# Designing a minibinder against a Coriobacteriales plasmid stabilization protein

The target is a plasmid stabilization protein from Coriobacteriales.

Target sequence: MAYAVELTEYAESFLLDNVTSERVLERIERSVEMLAEYPEAGPSYNPDYAAARPPFPCRYLPLSDTPFTLYYLTDDEAQLVTVFDIEWTAGDPRARFTFV

Starting binder sequence: SLYRELVEILRELIEVSESPRRRRRFAHLLEKLLEAGPEGGRPRFVRMVAKSIRSLISSSPNPEQSRRSYRELRERLDALERVLEKMIREEERR

Predicted starting complex, target first:
Amino acid sequence: MAYAVELTEYAESFLLDNVTSERVLERIERSVEMLAEYPEAGPSYNPDYAAARPPFPCRYLPLSDTPFTLYYLTDDEAQLVTVFDIEWTAGDPRARFTFV
Amino acid sequence: SLYRELVEILRELIEVSESPRRRRRFAHLLEKLLEAGPEGGRPRFVRMVAKSIRSLISSSPNPEQSRRSYRELRERLDALERVLEKMIREEERR
């Protein structure tokens, strides 16, 4: 059974502000659909990365044909994937998770 | 066009919204939509803007949501989203 997937307001605002390419939006949409089927497709984010520590355990999924990485968490009890941050893959790590 | 309809919906929402915060958020979406422009057939971008509008409408107090003007705008938004979904499906077949 596929998980439900949602994007937080912060993640949606990033897309609105930084992404107008239809090809990139399509790629992101397909990745989100893939996460619904395979919530563990993205590797676990290193919780000890000092430059950009996540506020909670999470996973990430770099989108290799775009300049962006999705940061998401899973809730197996709710059957839910939440994409809570999207950032430039090559960007400054300190931009990650600034919503907290 | 769908672009022009969405622009019109946003302008009307700015006029009827009683909250300065919601008016500013609608105005920000309008700015982004106008900045993107009608050129290039950007149905996913337009859909993303429409979804943001729907989220803002849903966060409004129930009395405001029940107003005839708000209900009519929500219905126009629903119709627009249905057409956008068709357009996106047709593009994906190419």
């Amino acid at each position: 059974m596929a998980y439900a997937v949602e994007l937080t307001e912060y993640a949606e605002s990033f897309l609105l502000d930084n992404v107008t390419s239809e090809r990139v939006l399509e790629r992101i949409e397909r990745s989100v659909e893939m996460l619904a089927e395979y919530p563990e497709a993205g590797p676990s984010y290193n919780p000890d990365y000092a430059a950009a520590r996540p506020p909670f355990p999470c996973r990430y999924l770099p989108l290799s044909d775009t300049p962006f990485t999705l940061y998401y968490l899973t809730d197996d009890e709710a059957q839910l994937v939440t994409v809570f941050d999207i950032e430039w893959t090559a960007g400054d790590p300190r931009a990650r998770f600034t919503f907290v | 066009s769908l672009y022009r309809e969405l622009v019109e919906i946003l302008r009307e929402l700015i006029e009827v919204s009683e909250s300065p915060r919601r008016r500013r958020r609608f105005a920000h979406l309008l700015e982004k939509l106008l900045e993107a422009g009608p050129e290039g057939g950007r149905p996913r971008f337009v859909r993303m803007v429409a979804k943001s509008i729907r989220s803002l409408i849903s966060s409004s107090p129930n009395p405001e949501q029940s107003r005839r003007s708000y209900r009519e705008l929500r219905e126009r938004l629903d119709a627009l989203e249905r057409v956008l979904e068709k357009m996106i499906r047709e593009e994906e077949r190419r």

Every structure and binding effect described here comes from computer prediction, not measurement.

## Candidate 1

What happens when the starting binder, the initial parent sequence, receives Arg47Tyr and Val49Gly in helix 3?

The pair is expected to reduce affinity sharply. In the parent, Arg47 forms a salt bridge with target Glu29 and Val49 grazes target Leu16, but the candidate has no reliable binding pose. Tyrosine lacks the charge and glycine tends to destabilize helices, so either could be responsible.

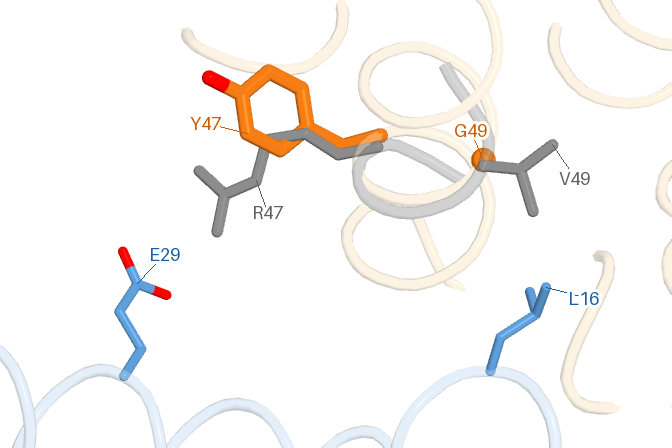
Arg47Tyr and Val49Gly overlaid on the parent's pose near target Leu16 and Glu29, with old side chains gray, new ones orange and target residues blue. Throughout, dashed lines are the polar contacts of just the one model drawn; some don't hold up in repeat predictions, and the text doesn't count them.

## Candidate 2

How does Val49Thr fare by itself?

A large reduction in affinity is expected. Threonine resembles valine in shape but adds a polar hydroxyl, and the complex can no longer be modelled with confidence. Val49's light touch on target Leu16 hardly explains this, so its hydrophobic side chain may instead support the binder's own fold.

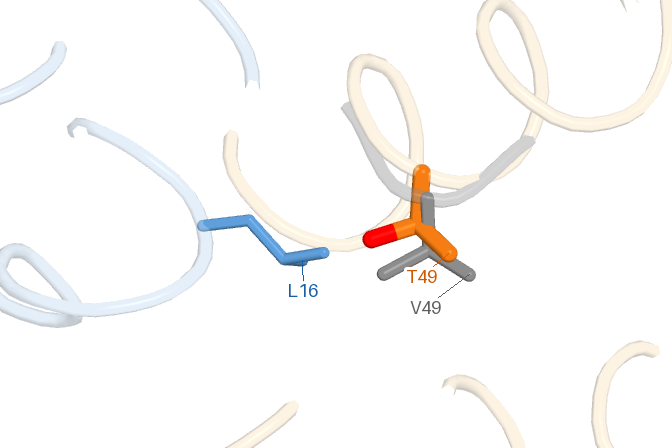
Val49Thr overlaid on the parent's pose, beside target Leu16.

## Candidate 3

What does Phe45Leu, in helix 3, do?

It is expected to reduce affinity. Binder Phe45 rests against target Leu16, Thr20 and Leu25 and makes a backbone hydrogen bond to Glu22. With leucine, the pose becomes uncertain. The backbone atoms are still available, so the likelier cause is a smaller side chain covering this largely hydrophobic patch less well.

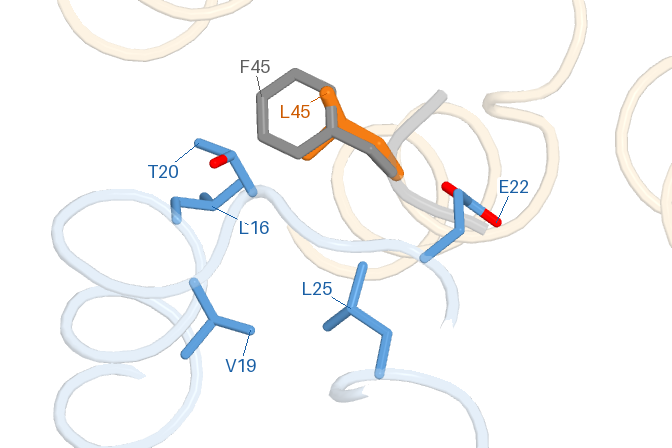
Phe45Leu with target Leu16, Val19, Thr20, Glu22 and Leu25.

## Candidate 4

What is the effect of Glu92Gln, in helix 4?

Affinity is expected to stay about the same, and the parent sequence is kept. Binder Glu92 lies near the like charges of target Glu26 and Glu29, whereas neutral glutamine just brushes these residues and Arg30. Any repulsion at this edge of the interface seems to cost little.

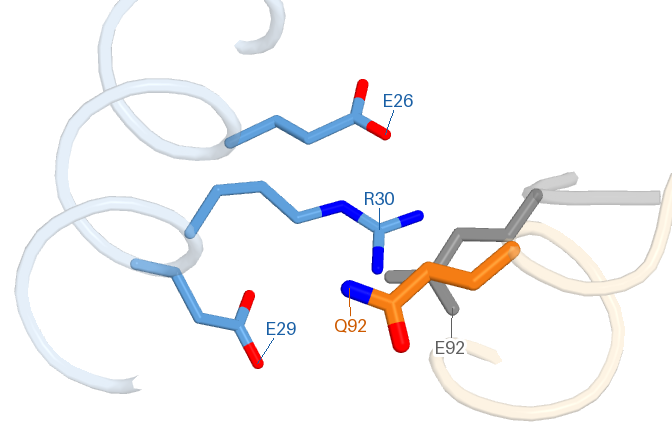
Glu92Gln near target Glu26, Glu29 and Arg30.

## Candidate 5

How do Arg44Tyr, Phe45Val and Arg47His, all in helix 3, act together?

They are expected to reduce affinity greatly. Binder Arg44 lies against target Glu22, Leu25 and Glu26, hydrogen-bonds to Glu22 through the backbone, and forms salt bridges with Glu22, Glu26 and Glu29. The candidate gives up that charge, Arg47's charge and Phe45's ring, and no dependable pose emerges. These losses cannot be weighed separately.

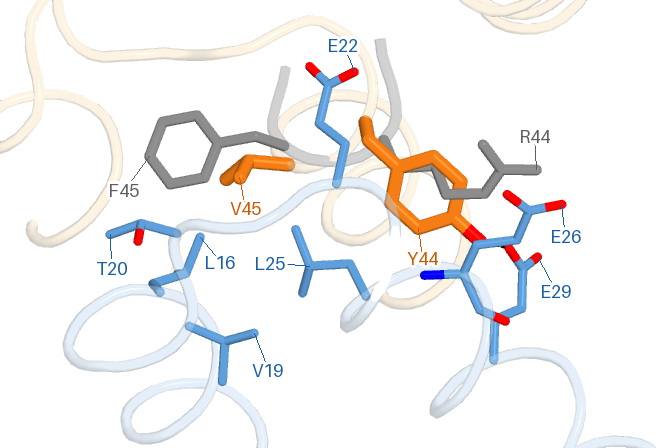
Arg44Tyr and Phe45Val with target Leu16, Val19, Thr20, Glu22, Leu25, Glu26 and Glu29.

## Candidate 6

What follows from Arg42Phe, in the loop before helix 3, with Arg44Leu and Arg47Lys?

Reduced affinity is expected, and the binder's placement is unclear. In the parent, Arg42 rests on target Glu22, while Arg44 and Arg47 pair with the target's glutamates. Lysine keeps a positive charge at 47, but hydrophobic residues at 42 and 44 are probably poor partners for this acidic surface.

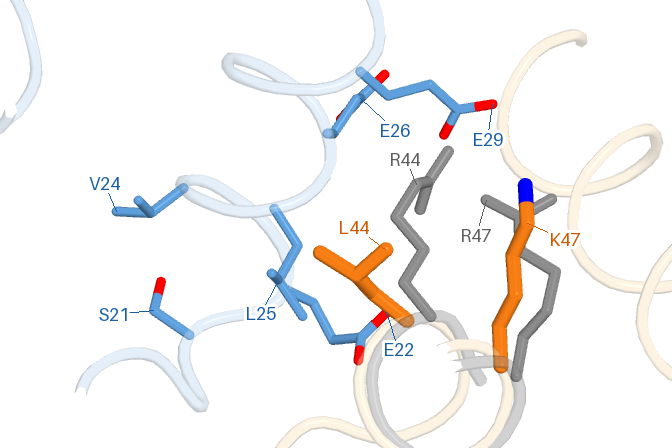
Arg44Leu and Arg47Lys overlaid on the parent's pose near target Ser21, Glu22, Val24, Leu25, Glu26 and Glu29.

## Candidate 7

What about Leu29Met, in helix 2, combined with Arg44Val?

This combination is expected to reduce affinity severely and yields no trustworthy pose. Binder Leu29 contacts target Leu16, a role methionine could plausibly fill. Short, uncharged valine cannot reproduce Arg44's salt bridges, making it the stronger suspect, though neither mutation is tested alone.

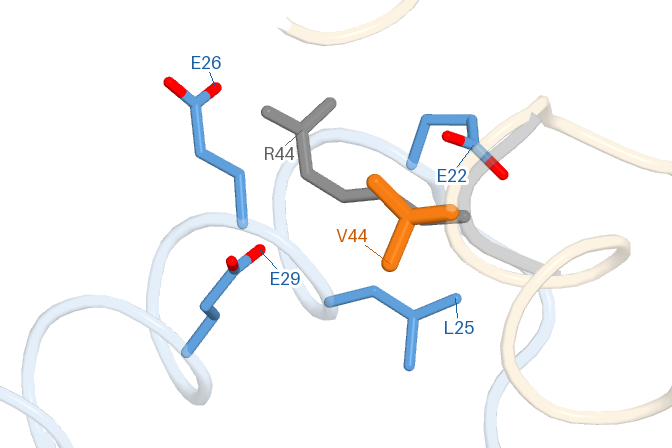
Arg44Val overlaid on the parent's pose near target Glu22, Leu25, Glu26 and Glu29.

## Candidate 8

How does the binder respond to Val49Trp?

Its affinity is expected to fall steeply, with no convincing pose. Valine only skims target Leu16, and a much larger ring brings no evident new contact. Taken with the glycine and threonine candidates, this suggests that position 49 needs a compact hydrophobic side chain, perhaps to fit within the binder itself.

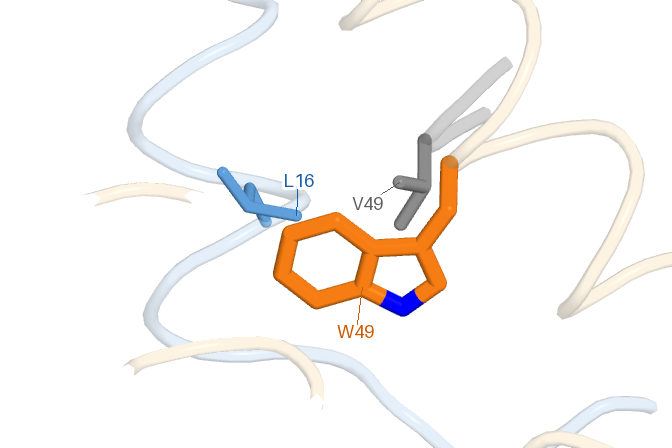
Val49Trp overlaid on the parent's pose, beside target Leu16.

## Candidate 9

What does Met48Leu, in helix 3, do?

It is expected to enhance affinity, and this candidate becomes the parent sequence. Both side chains nestle against target Leu15 and Leu16, so a change of partners does not explain the gain. Leucine is less flexible than methionine and may give up less freedom on settling into this hydrophobic patch.

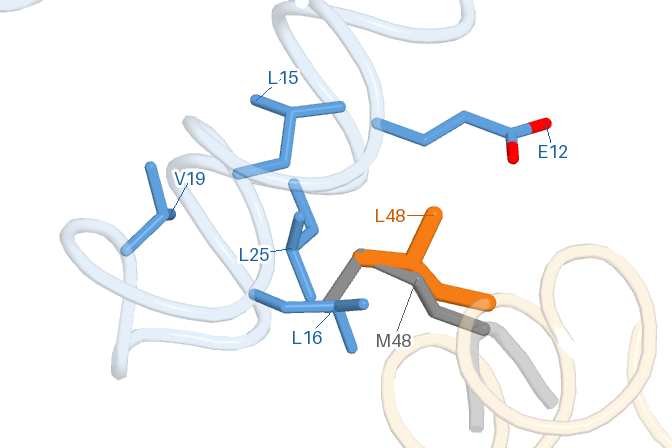
Met48Leu with target Glu12, Leu15, Leu16, Val19 and Leu25.

## Candidate 10

What comes of Leu29Ile in helix 2, together with Lys51Arg and Ser52Val in helix 3?

The set is expected to enhance affinity and joins Leu48 in the parent sequence. Binder Ile29 keeps the contact with target Leu16, and Arg51, like the lysine, only grazes target Glu12. Val52 leans on Glu12 where serine made a hydrogen bond, and binder Ser55 now supplies such a bond. Adding nonpolar contact while keeping Glu12 paired may help, but no single mutation can be credited.

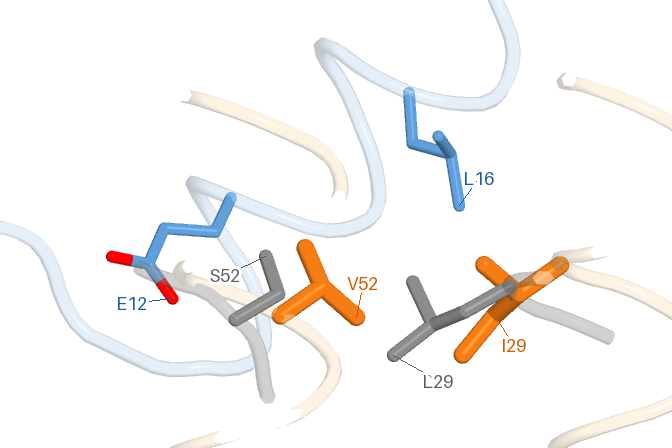
Ser52Val and Leu29Ile beside target Glu12 and Leu16.

## Candidate 11

How do Phe45Leu and Arg47Lys fare alongside Arg89Glu in helix 4?

A major reduction in affinity is expected, and the pose is unresolved. Phe45Leu, already unfavorable alone, removes the ring lying on target Leu16, Thr20 and Leu25, while lysine may not reproduce Arg47's bridge to target Glu29. Binder Arg89 has no lasting target contact, though reversing its charge could weaken attraction to the acidic site.

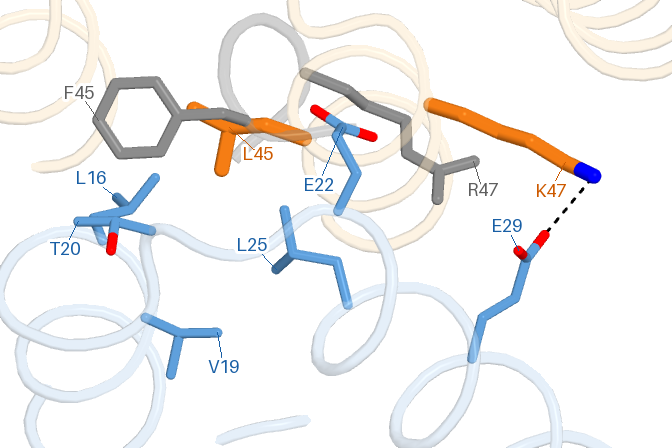
Phe45Leu and Arg47Lys with target Leu16, Val19, Thr20, Glu22, Leu25 and Glu29.

## Candidate 12

What is the result of Arg47His with Arg89Lys?

These mutations are expected to reduce affinity. Histidine, shorter and mostly neutral, loses the salt bridge to target Glu29, and position 89 has no stable target contact before or after. Binder Arg51 gains a salt bridge with target Glu12, apparently without compensating. The lost bridge is the likeliest cause.

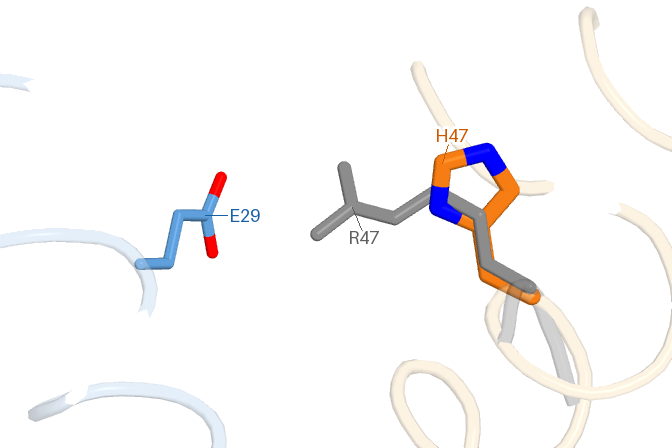
Arg47His near target Glu29.

## Candidate 13

What happens with Arg44Lys and Leu48Lys?

Affinity is expected to drop sharply, and no reliable complex is found. Binder Leu48 now sits against target Glu12, Leu15 and Leu16, so lysine would bring a charge to a largely greasy spot. Lys44 stays positive but lacks the broad guanidinium group with which arginine bridges target Glu22 and Glu29. Either change could be costly.

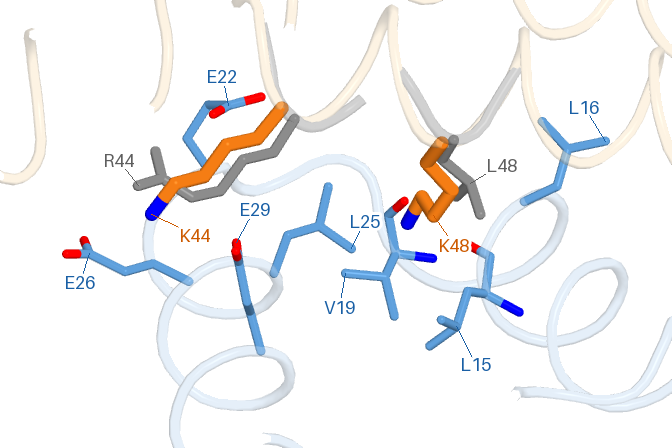
Leu48Lys and Arg44Lys overlaid on the parent's pose near target Leu15, Leu16, Val19, Glu22, Leu25, Glu26 and Glu29.

## Candidate 14

How does the binder fare with Phe45Val plus the loop mutations Arg42Asn and Ser59Tyr?

The trio is expected to reduce affinity greatly, leaving the pose in doubt. In the parent, Arg42 rests on target Glu22 and Ser59 just reaches target Glu9. Valine is even smaller than leucine, so poor coverage of Phe45's patch is a plausible cause, although the loop changes may contribute.

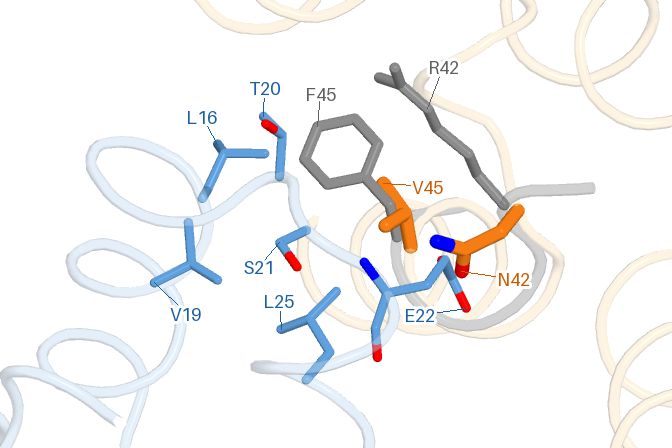
Phe45Val and Arg42Asn overlaid on the parent's pose near target Leu16, Val19, Thr20, Ser21, Glu22 and Leu25.

## Candidate 15

What do Arg44Tyr and Arg51Ala do together?

A large reduction in affinity is expected, without a credible pose. Both mutations remove positive charge facing an acidic surface. Binder Arg51 makes only glancing contact with target Glu12, so losing Arg44's salt bridges to target Glu22 and Glu29 probably matters more.

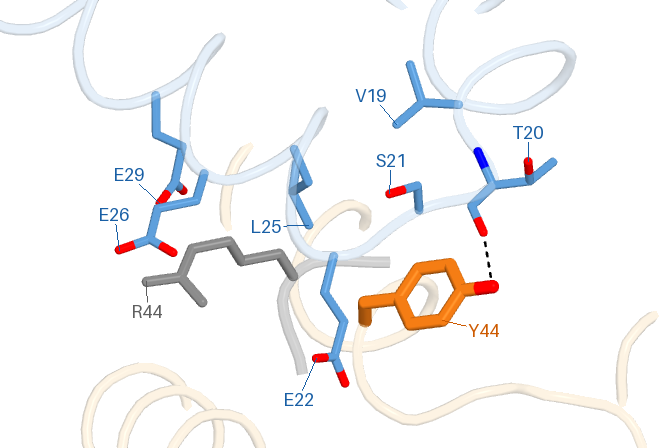
Arg44Tyr with target Val19, Thr20, Ser21, Glu22, Leu25, Glu26 and Glu29.

## Candidate 16

What is the effect of Lys32Arg in helix 2, with Arg44Leu and Leu56Val in helix 3?

They are expected to reduce affinity severely, and the binder cannot be placed with confidence. In the parent, Lys32 lies along target Leu16 and Asp17, and Leu56 brushes target Glu9. Those positions keep their general chemistry, whereas Leu44 cannot form salt bridges. Suspicion falls on position 44, though its effect is not isolated.

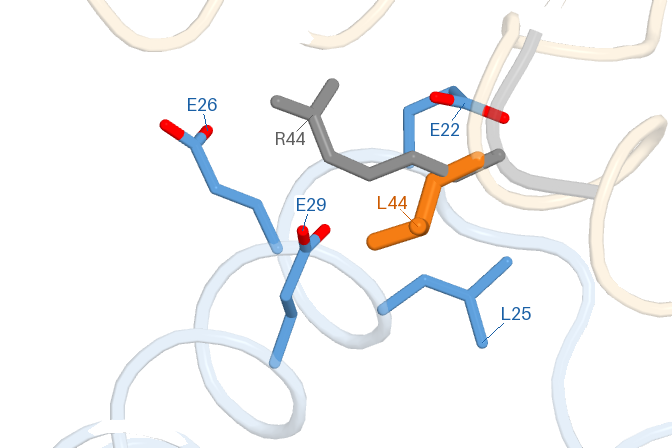
Arg44Leu overlaid on the parent's pose near target Glu22, Leu25, Glu26 and Glu29.

## Candidate 17

What follows from Ala36Val in helix 2 and Arg42Gly in the loop?

The pair is expected to enhance affinity, and both mutations enter the parent sequence. Binder Val36 lightly touches target Thr20, where alanine had no steady contact. Gly42 makes a backbone hydrogen bond to target Glu22, on which arginine simply rested. Glycine's flexibility may let the loop adopt the right geometry, but the gain could come from either mutation.

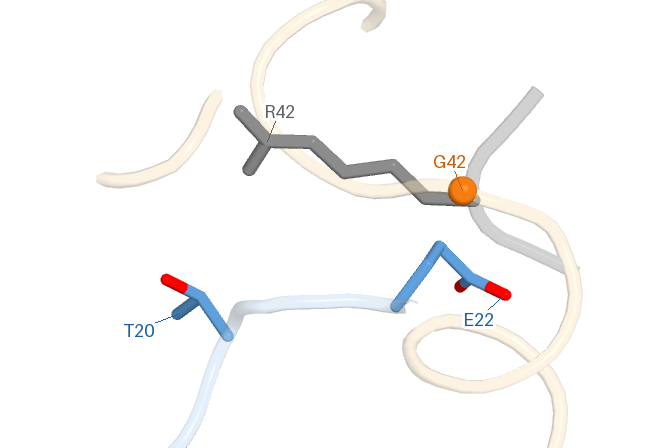
Arg42Gly near target Thr20 and Glu22.

## Candidate 18

How does Lys32Phe fare?

It is expected to reduce affinity greatly, with no dependable pose, so the parent sequence stands. Lysine's flexible chain lies against target Leu16 and Asp17, and it forms a salt bridge with Asp17 in the starting design. A rigid, uncharged ring might suit the leucine but is probably a poor neighbor for the aspartate.

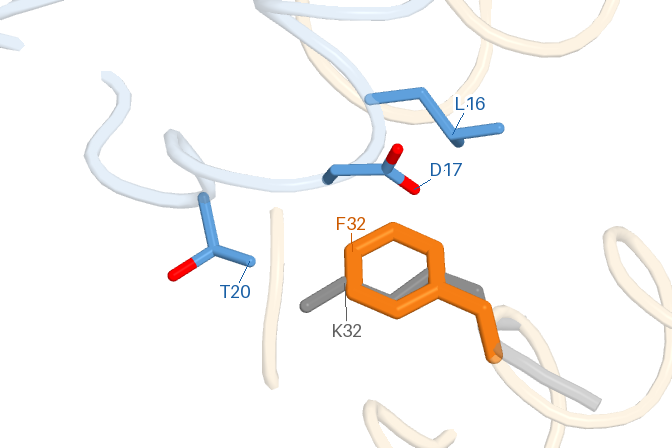
Lys32Phe overlaid on the parent's pose near target Leu16, Asp17 and Thr20.

## The best design and what the target favors

Candidate 17 is the best design overall, carrying Leu29Ile, Ala36Val, Arg42Gly, Met48Leu, Lys51Arg and Ser52Val. It is expected to enhance affinity greatly over the starting binder, and its interface is predicted with confidence.

Final binder sequence: SLYRELVEILRELIEVSESPRRRRRFAHILEKLLEVGPEGGGPRFVRLVARVIRSLISSSPNPEQSRRSYRELRERLDALERVLEKMIREEERR

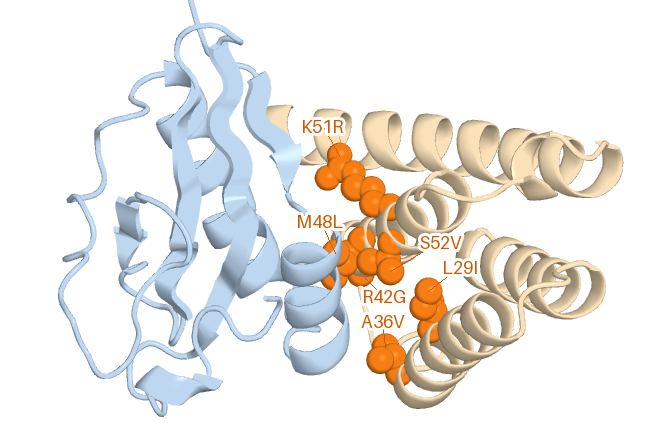
The whole final complex, with the target pale blue, the binder pale orange and side chains that differ from the start as orange spheres.

The predictions favor a hydrophobic center on target Leu15, Leu16 and Leu25. The binder covers it with a large aromatic ring at 45 and leucine at 48, supported by Ile29 and Val52. Position 49 favors valine despite its minimal target contact.

Around that center, the target's acidic residues favor positive or hydrogen-bonding partners. Binder Arg44 bridges target Glu22 and Glu29, and Arg47 also pairs with Glu29. Every candidate replacing either arginine is predicted to bind more weakly, although always with other mutations present. Binder Lys32 and His28 meet target Asp17, Arg25 pairs with target Glu9, Ser55 bonds to target Glu12, and Gly42 makes a backbone bond to target Glu22.

The predictions argue against shrinking Phe45, making position 49 polar or bulky, placing an aromatic ring at 32 and, less directly, introducing charge at 48 or replacing Arg44 or Arg47. They favor keeping these anchors and making modest changes around them.